User: The target is a formyl transferase N-terminal domain-containing protein from Thalassobaculaceae.

Target sequence: MIAVPGKEALDRLYATFDEGSPFPGRLIGFVTDVIVPIGYLKATRLAPVNFHPGPPEYPGLRAIEFAHRERARSYGVTAHAMTLPVDSGQIIGVNRFPVPAGTTDDTLRFQTWRAAYALLLHLLPVLASDAAPTPVGAEWAERVCTDAAWRTLPGET

Starting minibinder: MEKLEEKILSRKDKKEFYKSLRKAKSKEEIIEVLKKFFSKISENQKKYGAKMIFIFPIPDEESKKFLKKIAKEEEKELEKIEKKE

Co-folded model of the target and the binder:
């Protein structure tokens, strides 16, 4: 059981560990909306990492929607320490790509998925090691692309 | 940078993954393909001593479309590389 497709499978996996025994590997969230409970994060031996489907300018679950609405000319994927609150941990990698004018929502989503796999493959040696990943010099924007923020925009439901 | 990626996920492993993604017809089949992919990465890392455990998304219709498109395009790129060798 080394790959789980969501929260229920994650909970079943963690139920197999004895209380107080640290999880023996590195937990990696890959383009997932699962919020990992703080107790699971504290029970890991190696720092957990998350792959967010957005660059540091677009934290939050609605990142792609905000970027598309704003006609962003650049987008990307961010690998970062898995902490609370979500999308706030130190950034260990960013994969950016250009977004030409007229790029459709479908094309943007496709490019984002492709960039996520490329960043994962690039970081595999770091993620597989016992060492703590080295932060890069990128920082998250203060604006978070939440459902609530999305609903306040003109023309959105 | 290509050598690092191939040490962990070989061209053969990538071909098998992309072929399986392209052929998958249901959400359940894609979940199994993703499980195999991420498990293969973790197995190939045994020399580092740490296991990687992946939380990956349950695919929706948009995700399925994009994963299949990635598979098709990456198969083409692998063919180009092999022809040059």
């Amino acid at each position: 059981m080394i790959a789980v497709p969501g929260k229920e499978a994650l909970d079943r996996l963690y139920a197999t560990f004895d209380e107080g025994s640290p999880f023996p590997g590195r937990l990696i969230g890959f383009v997932t909306d699962v919020i990992v409970p703080i107790g699971y994060l504290k029970a890991t031996r190696l720092a957990p990492v998350n792959f967010h489907p957005g660059p540091p300018e677009y934290p939050g679950l609605r990142a792609i929607e905000f970027a598309h609405r704003e006609r962003a000319r650049s987008y990307g994927v961010t690998a970062h320490a898995m902490t609370l609150p979500v999308d706030s941990g130190q950034i260990i990698g960013v994969n950016r790509f250009p977004v030409p004018a007229g790029t459709t929502d479908d094309t943007l989503r496709f490019q984002t998925w492709r960039a996520a796999y490329a960043l994962l493959l690039h970081l595999l040696p770091v993620l597989a090691s016992d060492a703590a990943p080295t932060p890069v010099g990128a920082e998250w924007a203060e604006r978070v692309c939440t459902d609530a923020a999305w609903r306040t925009l003109p023309g959105e439901t | 940078m290509e050598k690092l990626e191939e040490k962990i996920l070989s061209r053969k492993d990538k071909k098998e993954f992309y072929k399986s993604l392209r052929k998958a017809k249901s959400k359940e089949e894609i979940i199994e393909v993703l499980k195999k992919f991420f498990s293969k990465i973790s197995e190939n890392q045994k020399k580092y001593g740490a296991k990687m455990i992946f939380i990956f998304p349950i695919p929706d219709e948009e995700s399925k479309k994009f994963l299949k498109k990635i598979a098709k395009e990456e198969e083409k790129e692998l063919e180009k590389i092999e022809k040059k060798e």

Expert: All structures and binding outcomes here are computed predictions, not measurements.

User: What happens with phenylalanine 37 to methionine and serine 42 to alanine in the binder?

Expert: Predicted binding is reduced, so the starting design stays. In the binder's third helix, Phe37 rests against target Tyr117 and Ser42 against target Ile2. The variant has no reliable bound structure, and the two effects cannot be separated.

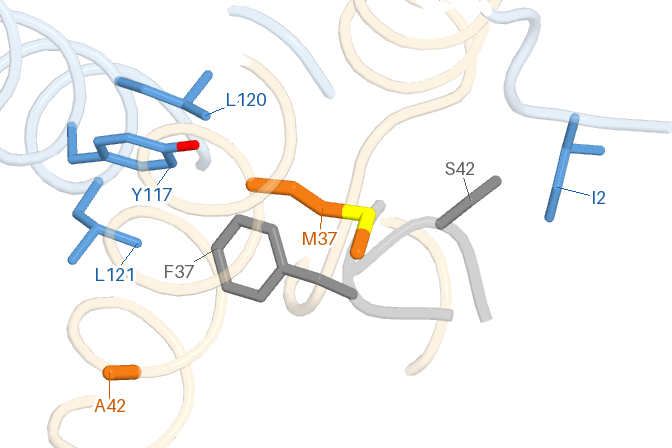
Phenylalanine 37 to methionine and serine 42 to alanine, overlaid on the earlier pose, with old side chains gray, new ones orange, and target Ile2, Tyr117, Leu120 and Leu121 blue. Each close-up shows one of several predicted models, with close polar atoms joined by dashes; the text goes by what most predictions agree on, which may be fewer bonds.

User: What about isoleucine 31 to glutamine with serine 39 to glutamate?

Expert: Predicted binding is essentially unchanged, and neither is kept. In the third helix, Gln31 meets target Pro5 as isoleucine does, while Glu39 only grazes target Ile2 and its neighbors, where serine sits against Ile2.

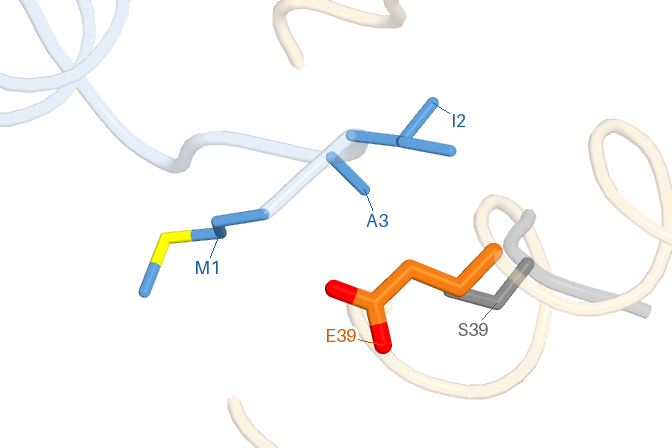
Serine 39 to glutamate beside target Met1, Ile2 and Ala3.

User: And phenylalanine 66 to threonine?

Expert: The calculation disfavors it. From the binder's fourth helix, Phe66 lies against target Asp106, Arg109, Phe110 and Trp113. The variant cannot be placed reliably, but threonine is probably too small to cover this partly aromatic patch.

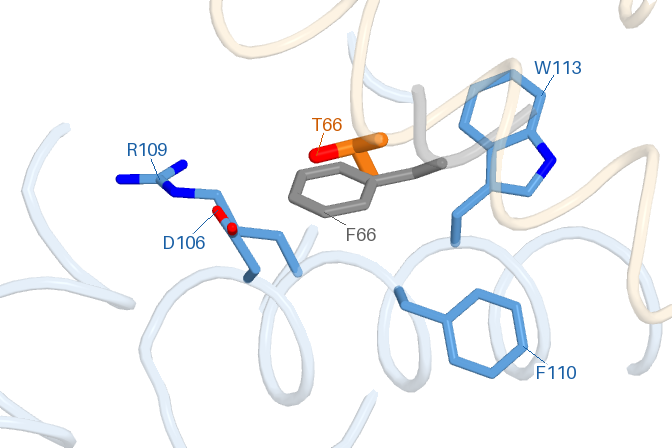
Phenylalanine 66 to threonine among target Asp106, Arg109, Phe110 and Trp113.

User: How does lysine 51 to serine with glutamate 62 to glutamine fare?

Expert: The modelled interaction gets much stronger, making this the best design so far. Binder loop residue 51 shifts its contact from target Ile2 to Phe23 and keeps its backbone hydrogen bond with target Arg26. In the fourth helix, Glu62 puts a negative charge near target Asp106, whereas neutral Gln62 hydrogen-bonds to it. Relieving that repulsion plausibly helps, though neither substitution is tested alone.

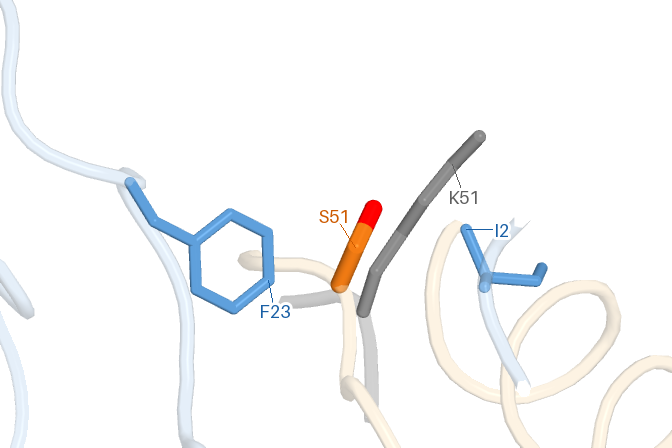
Lysine 51 to serine near target Ile2 and Phe23.

User: What does phenylalanine 56 to threonine do?

Expert: It greatly reduces predicted binding and is dropped. Phe56, on the binder's strand, covers target Ala3, Val4 and Pro5 and forms a backbone hydrogen bond with Val4. No dependable pose emerges with threonine, which suggests that the ring helps hold the strand pairing in place.

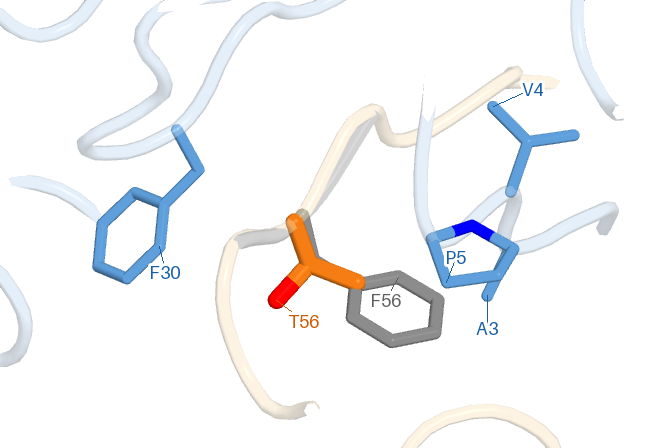
Phenylalanine 56 to threonine by target Ala3, Val4, Pro5 and Phe30.

User: And serine 51 to aspartate?

Expert: This design is strongly disfavored by the calculation, so Ser51 stays. Aspartate retains the contacts with target Phe23 and Arg26 and adds a hydrogen bond to the backbone of target Met1. Elsewhere some contacts form, while binder Phe17 and Ser63 lose theirs with target Tyr117 and Trp113. These mixed changes do not clearly explain so large a drop.

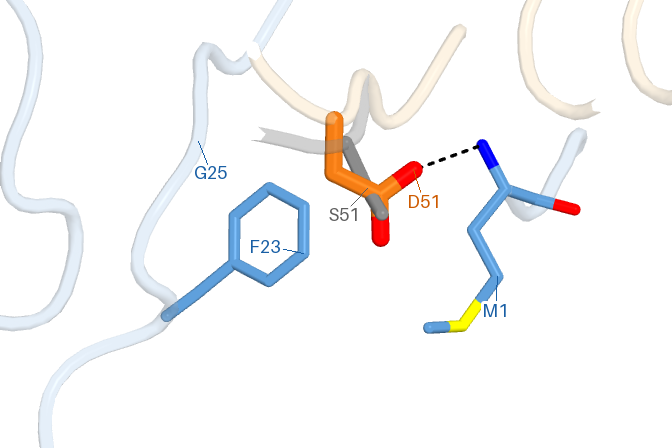
Serine 51 to aspartate near target Met1, Phe23 and Gly25.

User: What about the binder's phenylalanine 17 to tryptophan?

Expert: The modelled interaction gets much weaker. Either ring reaches from the second helix to target Tyr117, so the contacts offer no explanation. The bulkier tryptophan may simply fit less well.

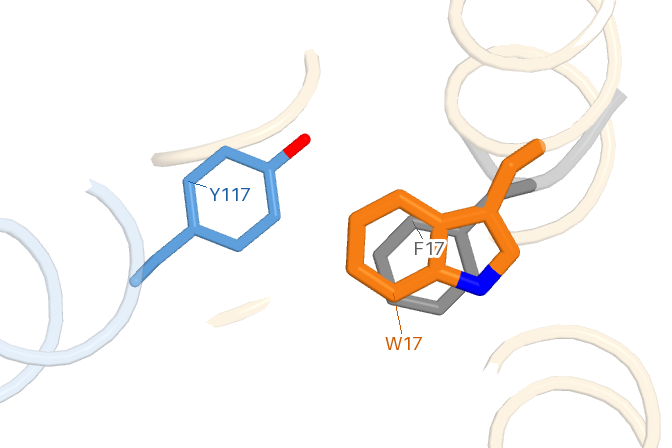
Phenylalanine 17 to tryptophan beside target Tyr117.

User: How about methionine 52 to phenylalanine with phenylalanine 66 to aspartate?

Expert: Predicted binding falls sharply, with no trustworthy pose. The strand's flexible Met52 fits against target Ile28, Leu127 and Ala128, where a rigid ring might be crowded. Asp66 removes an aromatic side chain and could bring negative charge near target Asp106. Either or both could be responsible.

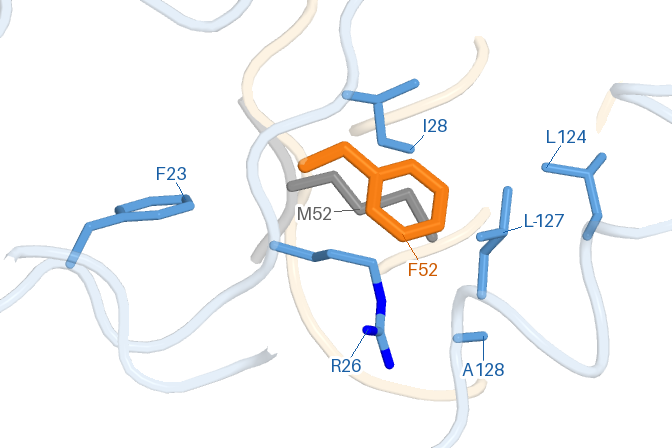
Methionine 52 to phenylalanine among target Phe23, Arg26, Ile28, Leu124, Leu127 and Ala128.

User: What comes of serine 51 to phenylalanine with phenylalanine 54 to glutamate?

Expert: The calculation heavily disfavors the pair and cannot settle on a bound structure. Binder Phe54 pairs its backbone with target Ile2 and Val4 and lies against Ala3 and Ile28, a nonpolar setting that probably suits a charge poorly. A bulky ring replacing Ser51 beside target Phe23 may also contribute.

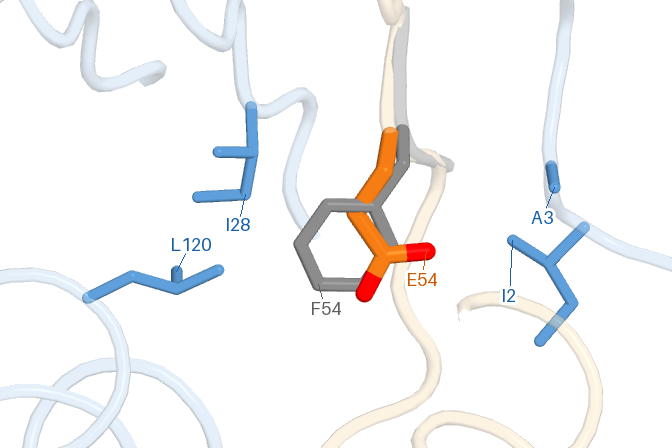
Phenylalanine 54 to glutamate near target Ile2, Ala3, Ile28 and Leu120.

User: And lysine 69 to arginine?

Expert: Predicted binding is improved, and Arg69 joins Ser51 and Gln62 in the best design so far. Both lysine and arginine reach from the fourth helix to target Phe110, but arginine's flat guanidinium group may lie better against the ring. Elsewhere, binder Ala50 gains contact with target Leu46, and Ser51 loses target Phe23.

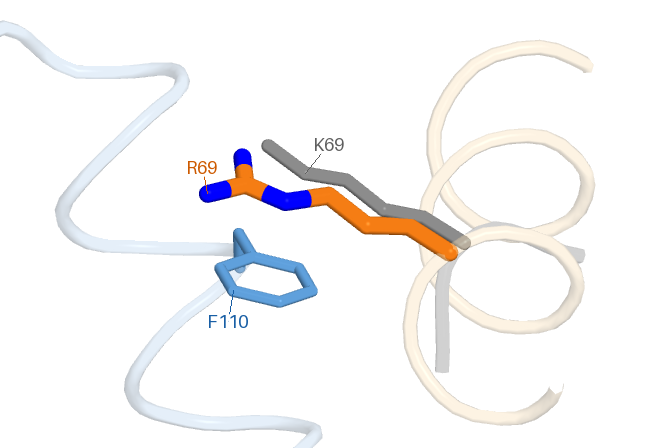
Lysine 69 to arginine beside target Phe110.

User: What does tyrosine 18 to phenylalanine do?

Expert: It makes the modelled interaction much weaker. Tyr18, in the binder's second helix, both touches and hydrogen-bonds to target Tyr117. Phenylalanine keeps the contact but lacks the hydroxyl, suggesting that this bond matters. Binder Phe17 also loses its contact with Tyr117, among other shifts.

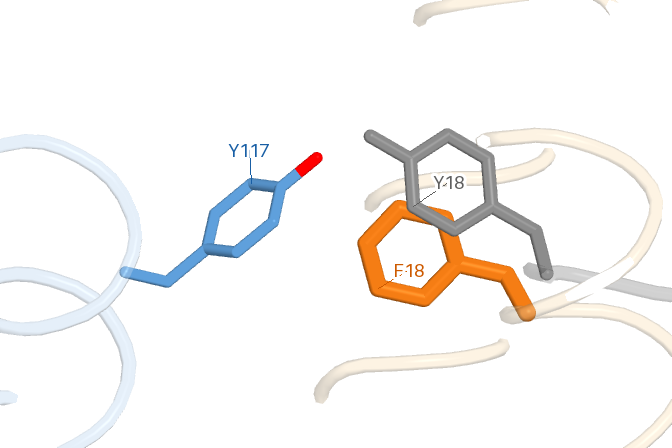
Tyrosine 18 to phenylalanine beside target Tyr117.

User: What about serine 63 to glutamate with leucine 67 to glycine?

Expert: Predicted binding is greatly reduced, and the binder's placement becomes uncertain. Both original residues meet target Trp113 from the fourth helix. Glycine removes a nonpolar side chain and tends to loosen helices, while glutamate adds bulk and charge, so either could disturb this patch.

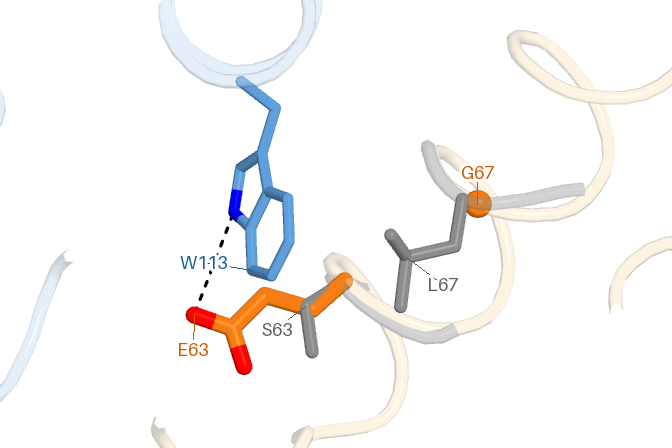
Serine 63 to glutamate and leucine 67 to glycine around target Trp113.

User: And phenylalanine 54 to leucine?

Expert: The calculation strongly disfavors it and yields no reliable pose. Leucine is still nonpolar, so hydrophobicity alone seems insufficient beside target Ala3 and Ile28. The ring's size and shape probably support the binder's strand, a reading that also fits the design with glutamate here.

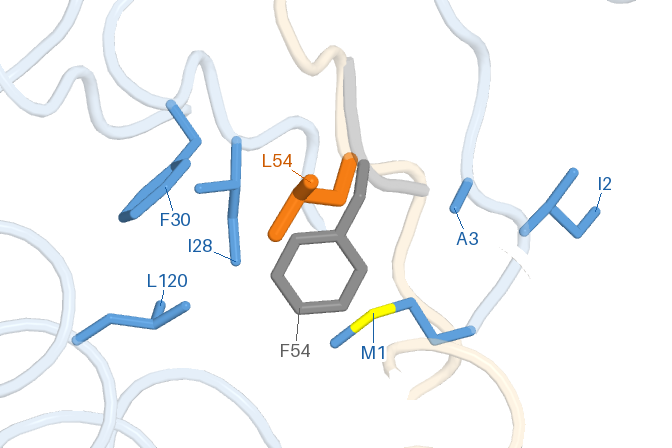
Phenylalanine 54 to leucine among target Met1, Ile2, Ala3, Ile28, Phe30 and Leu120.

User: How does lysine 14 to arginine fare?

Expert: The modelled interaction gets weaker. Both side chains, in the second helix, only brush target Tyr117 and Leu121. Binder Ala50 loses a backbone hydrogen bond to target Asp130, but the local contacts do not explain the result.

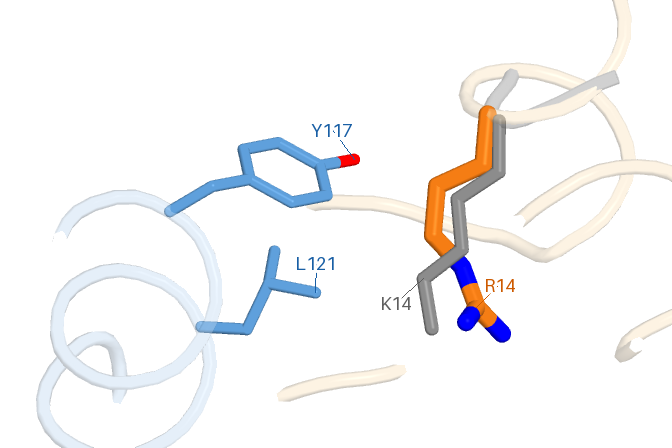
Lysine 14 to arginine near target Tyr117 and Leu121.

User: What happens with lysine 65 to methionine and phenylalanine 66 to leucine?

Expert: Predicted binding drops steeply. Binder Lys65 forms a salt bridge with target Asp106, whereas methionine finds no lasting partner. Leu66 still reaches target Arg109 and Phe110 but loses Asp106 and Trp113. Both the missing charge pair and the reduced coverage could matter.

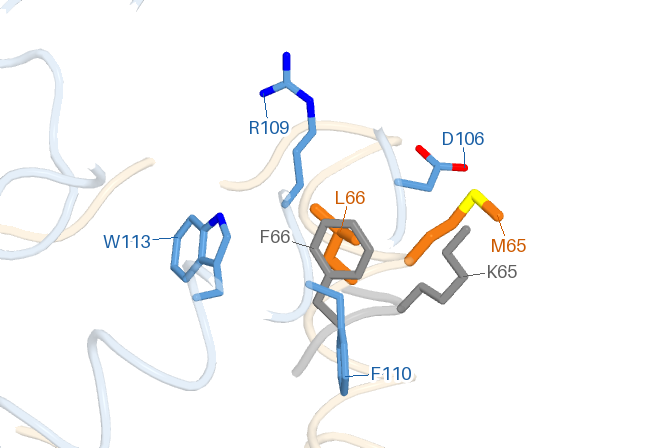
Lysine 65 to methionine and phenylalanine 66 to leucine by target Asp106, Arg109, Phe110 and Trp113.

User: What about isoleucine 31 to glutamine with isoleucine 55 to asparagine?

Expert: The calculation favors the pair, and both enter the best design so far. On the binder's strand, Ile55 contacts target Val4, Leu10, Leu27, Thr32 and Val34. Asn55 keeps only Leu10 from that packing, but adds hydrogen bonds to the backbone of target Val4 and Gly6 while preserving the pairing with Ile28 and Phe30. Gln31 still touches target Pro5. Since Gln31 also appears in an earlier design with little predicted change, the new hydrogen bonds are a plausible cause, but no design isolates them.

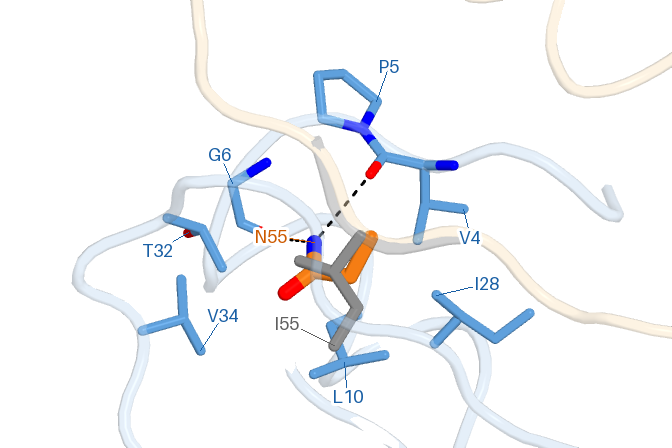
Isoleucine 55 to asparagine among target Val4, Pro5, Gly6, Leu10, Ile28, Thr32 and Val34.

User: And glutamate 73 to tyrosine with glutamate 74 to aspartate?

Expert: The modelled interaction becomes far weaker. In the fourth helix, Glu73 lies against target Phe110 and forms a salt bridge with target Arg114, while Tyr73 merely touches Arg114. Asp74 takes over the bridge but gives up Glu74's contact with target Tyr117. The relocated bridge apparently does not make up for the packing lost here and elsewhere.

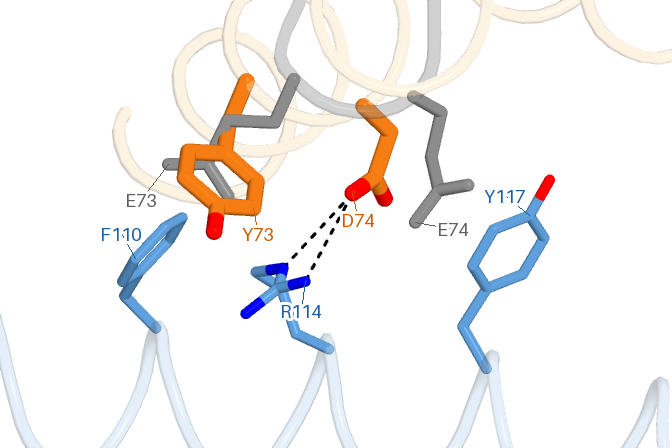
Glutamate 73 to tyrosine and glutamate 74 to aspartate near target Phe110, Arg114 and Tyr117.

User: How about glutamate 5 to leucine with isoleucine 8 to leucine?

Expert: Predicted binding stays about the same, and neither is kept. In the first helix, Glu5 hardly reaches the target, whereas Leu5 meets target Leu121 and Leu124. Leu8 keeps target Leu124 and adds Ala128. Contacts lost by binder Ser63 and Phe66 may offset the extra packing.

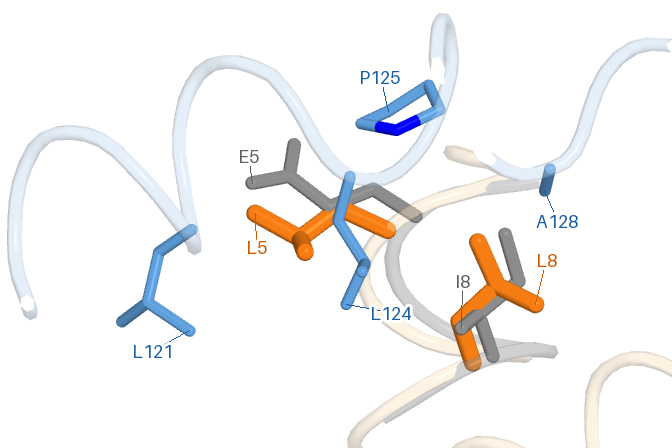
Glutamate 5 to leucine and isoleucine 8 to leucine by target Leu121, Leu124, Pro125 and Ala128.

User: Which design is best overall?

Expert: It combines isoleucine 31 to glutamine, lysine 51 to serine, isoleucine 55 to asparagine, glutamate 62 to glutamine and lysine 69 to arginine. Its predicted binding is greatly improved over the start, and its interface is modelled with confidence.

Final sequence: MEKLEEKILSRKDKKEFYKSLRKAKSKEEIQEVLKKFFSKISENQKKYGASMIFNFPIPDEQSKKFLKRIAKEEEKELEKIEKKE

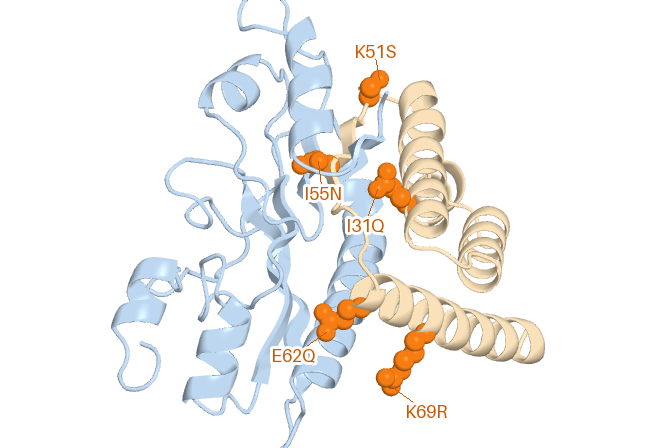
The whole final complex, with the target pale blue, the binder pale orange and side chains that differ from the start as orange spheres.

User: What does this target want from a binder?

Expert: The predictions favor a binder strand, residues 52 to 56, whose backbone pairs with target Ile2 and Val4 on one side and Arg26, Ile28 and Phe30 on the other. Phenylalanine is preferred at binder positions 54 and 56. The best design also has Met52 and Ile53 against nonpolar surface, Asn55 bonding to the target backbone, and a small, neutral Ser51 just before the strand.

In the binder's fourth helix, they favor aromatic Phe66 against target Phe110 and Trp113, with nonpolar Leu67 and Ile70 alongside and Arg69 on Phe110. Neutral Gln62 and positive Lys65 complement target Asp106, and negative Glu73 pairs with target Arg114. In the second helix, Phe17 and hydrogen-bonding Tyr18 suit target Tyr117.

The calculation argues against replacing the rings at binder positions 54, 56 and 66 with smaller side chains, enlarging Phe17, removing Tyr18's hydroxyl, or placing aspartate at 51 or arginine at 14. Even conservative substitutions can reduce predicted binding, and extra contacts alone do not ensure a gain.